# Designing a minibinder for UPF0235 protein EPN93_19390

The target is UPF0235 protein EPN93_19390, from unclassified Spirochaetota.

Target sequence: MSYGIWMSAGYCMESKQISRIDIRVAPKSSQSKIVIEESARIKVFVNSPPADGKANAECIRLMARALDISKSRIEIEKGASARTKRIAITGLTTDEILKRLTHHVESSR

Starting binder: SREERRRRYRRAERFFAEMARSPETREQGEFFLRQFERLLRDGDLREIRELIEFAEANPAFFRRAIAEHERRLARQ

Backbone model:
Amino acid sequence: MSYGIWMSAGYCMESKQISRIDIRVAPKSSQSKIVIEESARIKVFVNSPPADGKANAECIRLMARALDISKSRIEIEKGASARTKRIAITGLTTDEILKRLTHHVESSR
Amino acid sequence: SREERRRRYRRAERFFAEMARSPETREQGEFFLRQFERLLRDGDLREIRELIEFAEANPAFFRRAIAEHERRLARQ
Repeated sequence: MSYGIWMSAGYCMESKQISRIDIRVAPKSSQSKIVIEESARIKVFVNSPPADGKANAECIRLMARALDISKSRIEIEKGASARTKRIAITGLTTDEILKRLTHHVESSR
Repeated sequence: SREERRRRYRRAERFFAEMARSPETREQGEFFLRQFERLLRDGDLREIRELIEFAEANPAFFRRAIAEHERRLARQ
């Protein structure tokens, strides 16, 4: 017998949660795309230079398209001036994020 | 209209702030406030609308923010 009441409440709270993933951004790429490495690291190639604003905006646009959500639901929470960035996403669990990114990458093949 | 848009934005900001004050919704409320401020600064009206619509479509966020706001008014 599980503790279904707290499990059910947990489900309700998960729909409101902020999920966080780490990505690595590769600026000045000839391609604008997302790759999932064999290590499971998420790498995002952007055309824009690493100067603040441009590469970040392109990164957010790519992520929003891959996840099929509004850009407003995506934030660069940490690492705005770094290649390794923490991305916060509202309304999707980490498992949902990884599933959608994997599907997006596979559809690009 | 411009006046209706301003009213909607002020209402949304108040609700996000109330969410940020409640322990159950603090993280989500803080996220909404940061995004709302950024989008206003950038003038991205379409994305602001989509953020507000997303928050409104999740009634648990909305109900808790309203309940917290009402409790604060009752303490006056």

Nothing here is measured in a lab: the structures are predicted, and each outcome is computed from them.

## Contacts around target S72 and R73

What happens with the binder mutations L39Y, E47A and F61W? L39 rests against target S72, E47 lies on target K71 and hydrogen-bonds to the S72 backbone, and F61 grazes target S15.

Result: The variant underperforms the start in silico by a wide margin, with no reliable binding mode predicted. Alanine cannot make glutamate's side-chain hydrogen bond, and the larger rings may crowd the interface.

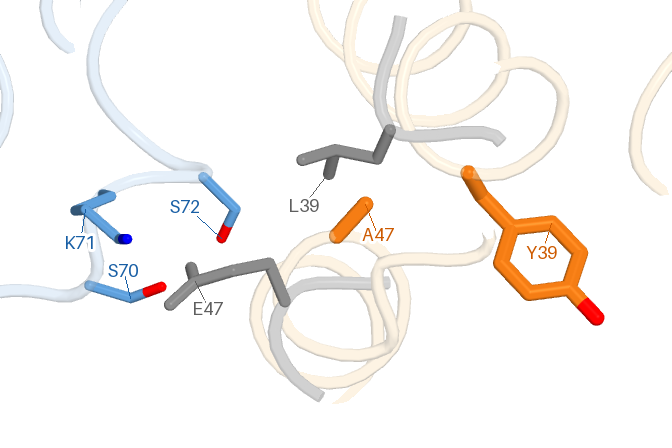
Binder E47A and L39Y overlaid on the earlier pose near target S70, K71 and S72, with old side chains gray, new ones orange and target residues blue. Each close-up shows one of several predicted models, with close polar atoms joined by dashes; the text follows the consensus of the predictions, so the two can differ.

How do F31S, Q35R and F54V fare? Binder F31 covers target I18, R73, I74, E75, A88 and T90. Q35 hydrogen-bonds to the target backbone at S72 and I74, and F54 lies against target R73 and T90.

Result: This variant badly underperforms in silico and cannot be placed with confidence. Shrinking both phenylalanines probably removes much buried surface, and arginine may not reproduce glutamine's backbone bonds.

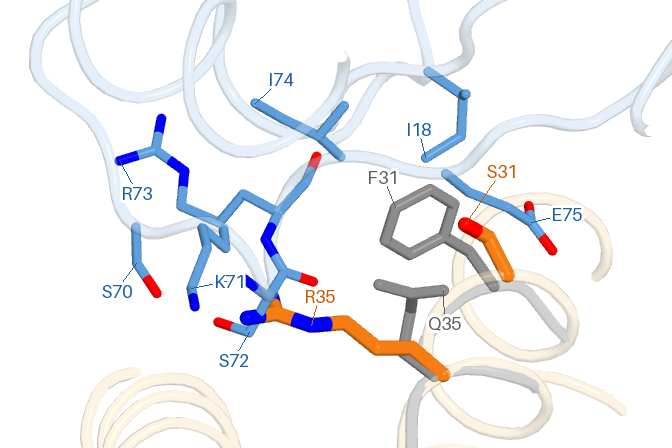
Binder F31S and Q35R overlaid on the earlier pose near target I18 and S70 through E75.

What about E47Y, E50D and F54L, all in helix 3? The original residues meet the target at K71 and S72, at S70, and at R73 and T90, respectively.

Result: In silico it falls far short, and its docking is uncertain. Aspartate has less reach than glutamate, leucine lacks a flat ring, and tyrosine replaces a charge with bulk. Any of these could contribute.

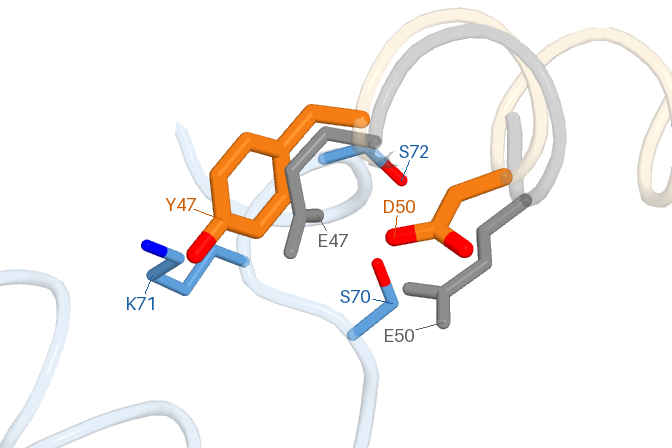
Binder E47Y and E50D overlaid on the earlier pose beside target S70, K71 and S72.

## Positions outside the contact patch

What do I48L and R64E do? Both sit in binder helix 3, and neither original residue touches the target consistently.

Result: The pair outperforms the start in silico and becomes the working design. The new residues make no steady contact either, but binder E47 gains a salt bridge to target K71, and binder N58 a hydrogen bond to target S15. The helix may settle differently, though neither mutation can be credited alone.

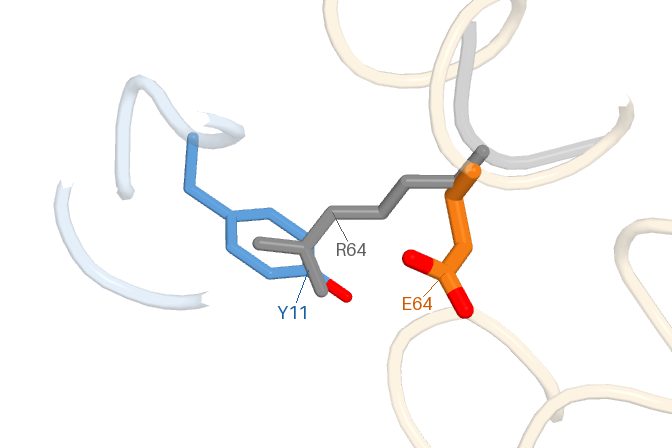
Binder R64E near target Y11, with the old binder overlaid on the new pose.

And R2E in helix 1, with S22V in a loop? Neither binder position has a lasting target contact.

Result: The variant underperforms the working design heavily in silico. Both sites stay off the target. Binder Q28 gains a bond to the target K16 backbone and binder F32 meets target T90, but Q35 trades its backbone bonds for simple contact with target S72, and E47 loses its salt bridge. Those losses may matter, but the contacts do not explain how they arise.

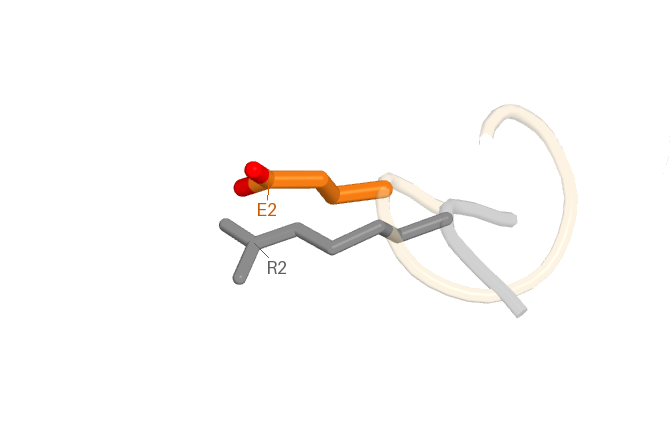
Binder R2E, with no target residue close enough to draw.

## The central patch and its surroundings

Where do F31L, E50Q and R71Q lead? Binder F31 spans the target's central strands, E50 now hydrogen-bonds to target S70, and binder R71 has no regular partner.

Result: It underperforms sharply in silico, with no dependable pose. Leucine is hydrophobic but may cover the patch less well than a ring, though E50's lost charge could also count.

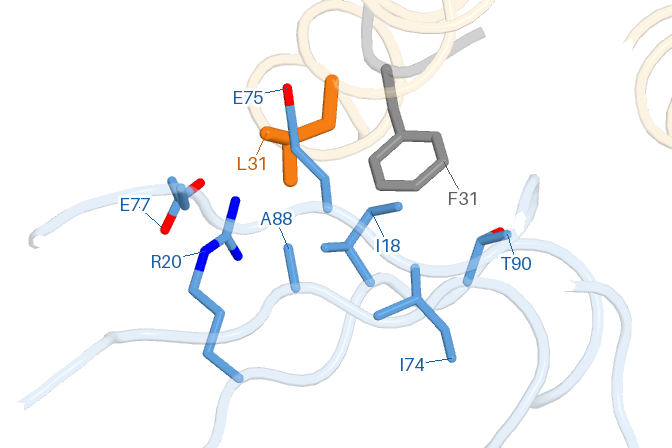
Binder F31L overlaid on the earlier pose among target I18, R20, I74, E75, E77, A88 and T90.

What if R2E is paired with E53A, in helix 3? Neither binder residue steadily engages the target.

Result: The combination underperforms in silico. The new residues also make no steady contact, while the E47 salt bridge to target K71 and the E50 bond to target S70 disappear, suggesting an indirect effect.

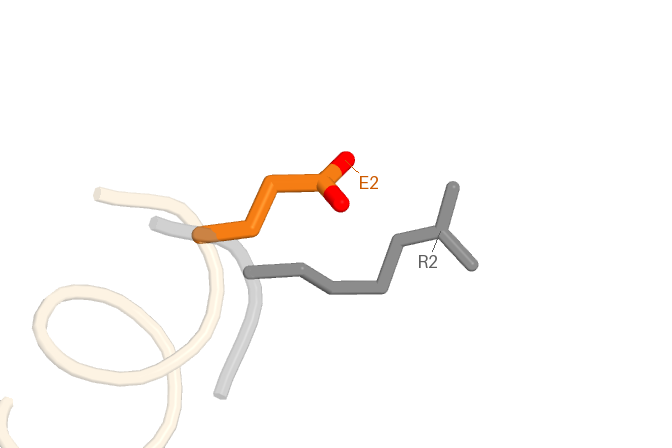
Binder R2E in this variant, too far from the target for any of its residues to appear.

Suppose E53A comes with E37R, in helix 2? Both glutamates lie outside the binder's contact surface.

Result: In silico, this too underperforms. The mutated sites remain out of contact. The same two interactions vanish, as does the N58 bond to target S15, while Q28 gains one to the target K16 backbone. The contacts do not reveal which mutation is responsible.

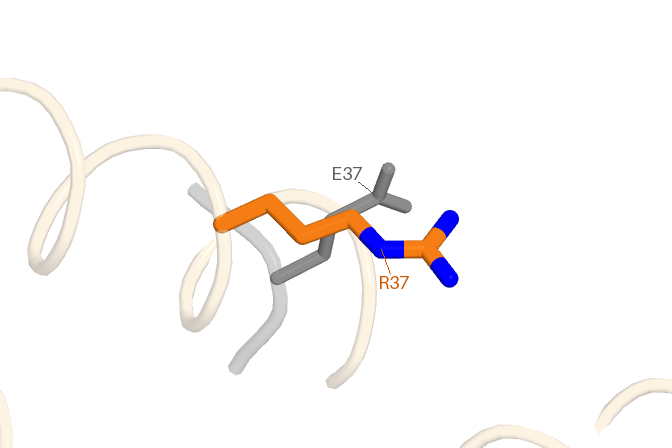
Binder E37R, with no target residue in drawing range.

How does the binder respond to L39K and A60V? In the working design, L39 only brushes target S72, and A60 target C12.

Result: The variant underperforms by a long way in silico and finds no convincing placement. Lysine may disturb packing between the binder's helices, and branched valine suits a helix less well than alanine.

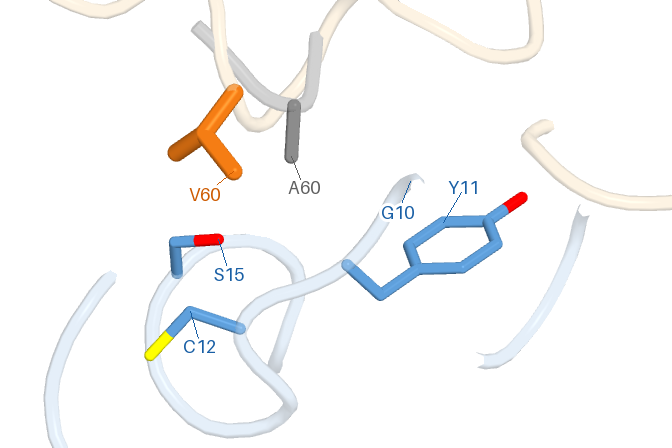
Binder A60V overlaid on the earlier pose near target G10, Y11, C12 and S15.

## The salt bridges and helix 3

What follows from E27Q, R34H and F54E? Binder E27 and R34 form salt bridges with target R20 and E75, while F54 covers target R73 and T90.

Result: It underperforms severely in silico, and the complex is not confidently modelled. Neutral glutamine and mostly neutral histidine probably forfeit both bridges. Glutamate might pair with target R73, but offers none of a ring's broad packing.

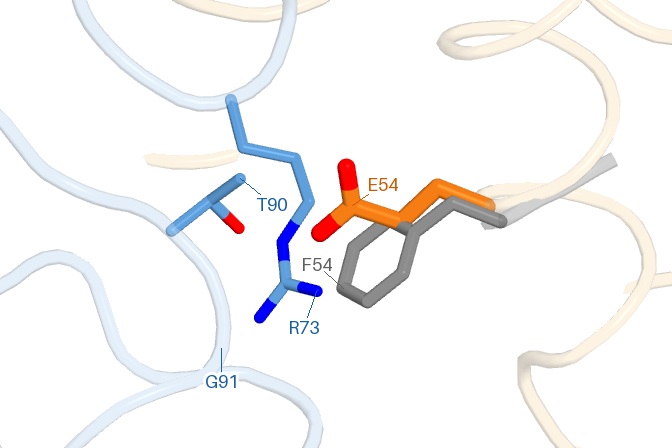
Binder F54E overlaid on the earlier pose beside target R73, T90 and G91.

What of E50V, L51K and F61V? Binder E50 bonds to target S70, L51 sits against target S72, and F61 now rests on target S15 and K16.

Result: No trustworthy pose emerges, and the variant greatly underperforms in silico. Valines shorten two contacting side chains, and lysine puts charge in a probably sheltered spot.

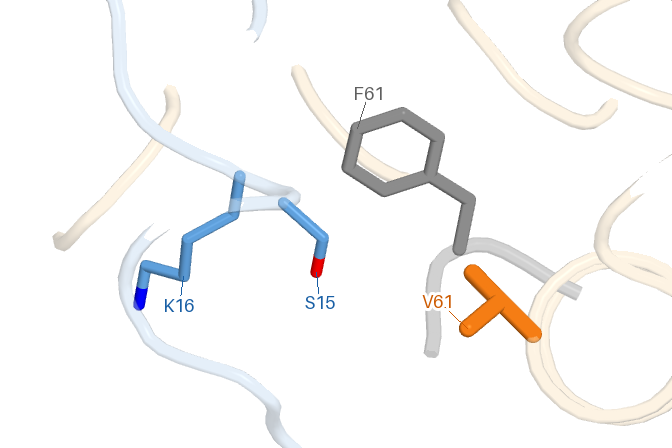
Binder F61V overlaid on the earlier pose next to target S15 and K16.

## The periphery and the hydrophobic contacts

What happens when S22V and E37R join P59L, in helix 3? None of these binder positions holds a steady target contact.

Result: The variant outperforms in silico and becomes the working design. All three remain out of contact, but the pose shifts and the backbone of binder L51 gains a hydrogen bond to target S72. E50 loses its bond to target S70, and N58 and F61 let go of target S15. Replacing proline may reshape helix 3, though this is not tested alone. S22V and E37R both appear in earlier losing variants, so context seems to matter.

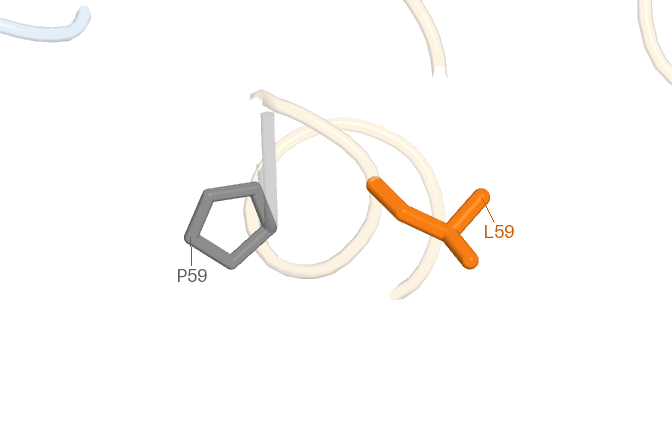
Binder P59L, with the old binder overlaid on the new pose and no target residue near enough to show.

How do F31Y, E50V and L51F compare? Binder F31 fills the central patch, E50 touches target S70, and L51 both contacts and bonds to target S72.

Result: In silico the variant underperforms markedly, and its position on the target is unresolved. Tyrosine's hydroxyl and the bulkier F51 may not fit such close quarters.

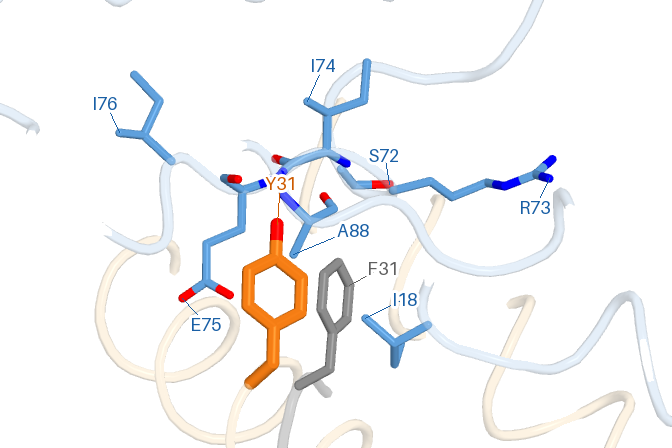
Binder F31Y overlaid on the earlier pose near target I18, S72 through I76, and A88.

What about E30R, E53A and F62Y? Binder E30 and E53 have no consistent partner, and F62 skims target K16.

Result: This set outperforms in silico and is carried forward as the working design. R30 and A53 stay out of contact, Y62 still only skims target K16, and binder F61 gains packing against target Y11. That contact may help, but no mutation is isolated. E53A, present in two earlier losses, is evidently tolerated here.

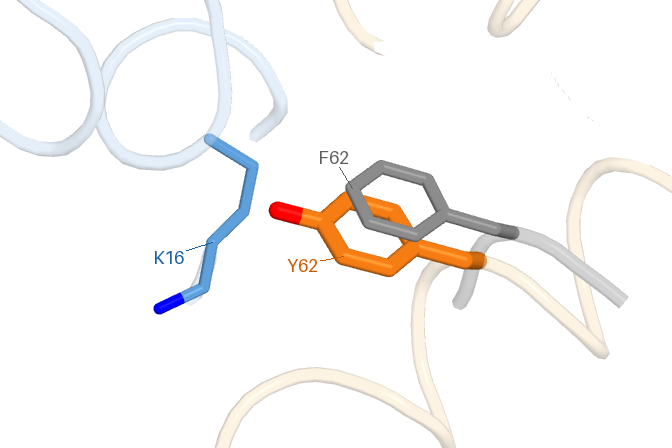
Binder F62Y beside target K16.

What comes of E24L, E50Q and F54K? Binder E24 is a loop residue without steady contact, E50 meets target S70, and F54 now covers target R73, T90 and G91.

Result: The variant underperforms drastically in silico, leaving no credible pose. Lysine gives up the ring's packing and may be repelled by target R73.

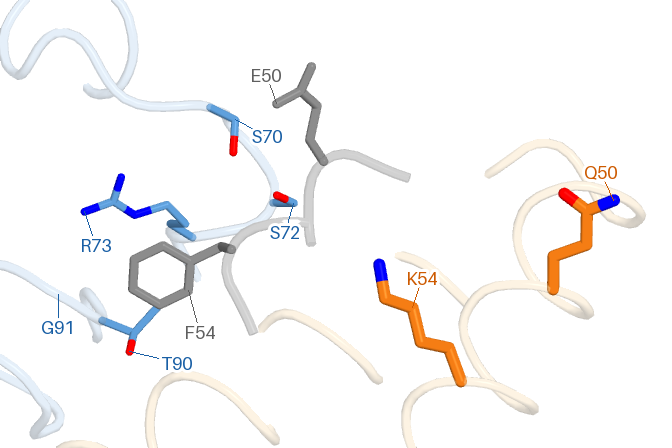
Binder F54K and E50Q overlaid on the earlier pose near target S70, S72, R73, T90 and G91.

What do L51F and F54Y do together? Binder L51 sits on target S72 with its backbone bonded to it, and F54 lies over target R73, T90 and G91.

Result: They underperform in silico by a large margin. F51 still touches target S72 but loses the bond, and Y54 keeps target R73 and T90 but not G91. Binder E47 loses a bond to the target K71 backbone, and E50 leaves target S70. New contacts from Q28 to target K16 and F61 to target C12 do not compensate. The extra bulk plausibly displaces helix 3.

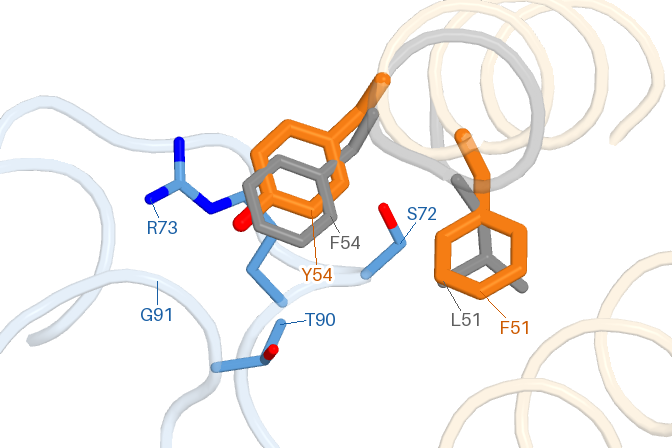
Binder F54Y and L51F against target S72, R73, T90 and G91.

## The charged edge of helix 2

How do E27Y and R34K fare? Binder E27 pairs with target R20, while R34 both pairs with and lies against target E75.

Result: The variant strongly underperforms in silico. Y27 loses the salt bridge and only grazes target I18. K34 keeps its bridge but not the packing, and binder F61 leaves target Y11. Both the missing charge pair and the loss of arginine's flat surface could contribute.

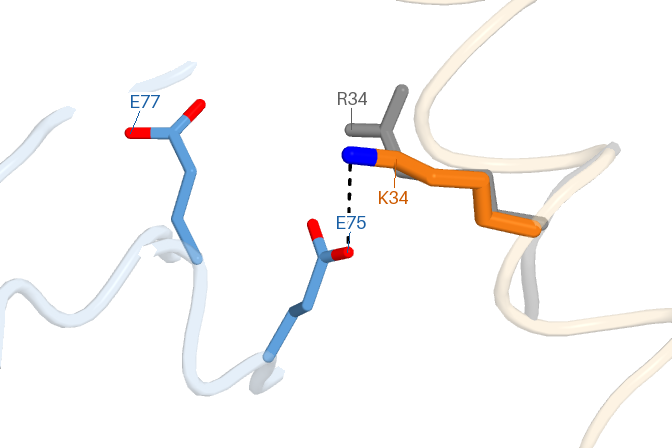
Binder R34K near target E75 and E77.

## What this target wants

The best design carries S22V, E30R, E37R, I48L, E53A, P59L, F62Y and R64E. It far outperforms the start in silico, with a confidently predicted interface.

Final binder: SREERRRRYRRAERFFAEMARVPETREQGRFFLRQFRRLLRDGDLRELRELIAFAEANLAFYREAIAEHERRLARQ

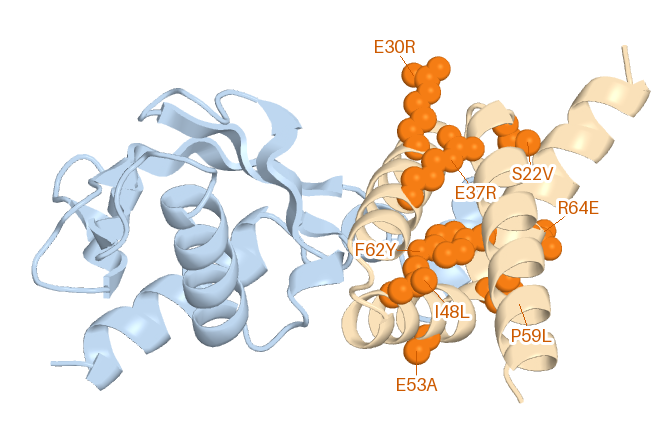
The final complex, with the target pale blue, the binder pale orange and the side chains that differ from the start as orange spheres.

The predictions favor phenylalanine at binder position 31, over the target patch from I18 to T90, and at 54, against target R73, T90 and G91. They favor leucine at 51 beside target S72, with F61 resting on target Y11 and K16.

Around this core, the favored design keeps an acid at 27 for target R20 and arginine at 34 for target E75. Binder Q28 bonds to target T90, Q35 and E47 bond to the target backbone along K71, S72 and I74, and E50 touches target S70.

The predictions argue against shrinking, enlarging or charging the core residues, and against neutralizing the salt bridges. Variants changing L39 or R2 also underperform. Every gain comes from positions with little or no direct contact, which makes the periphery the more promising place to explore. Because the mutations always come in groups, each single-position preference remains an inference.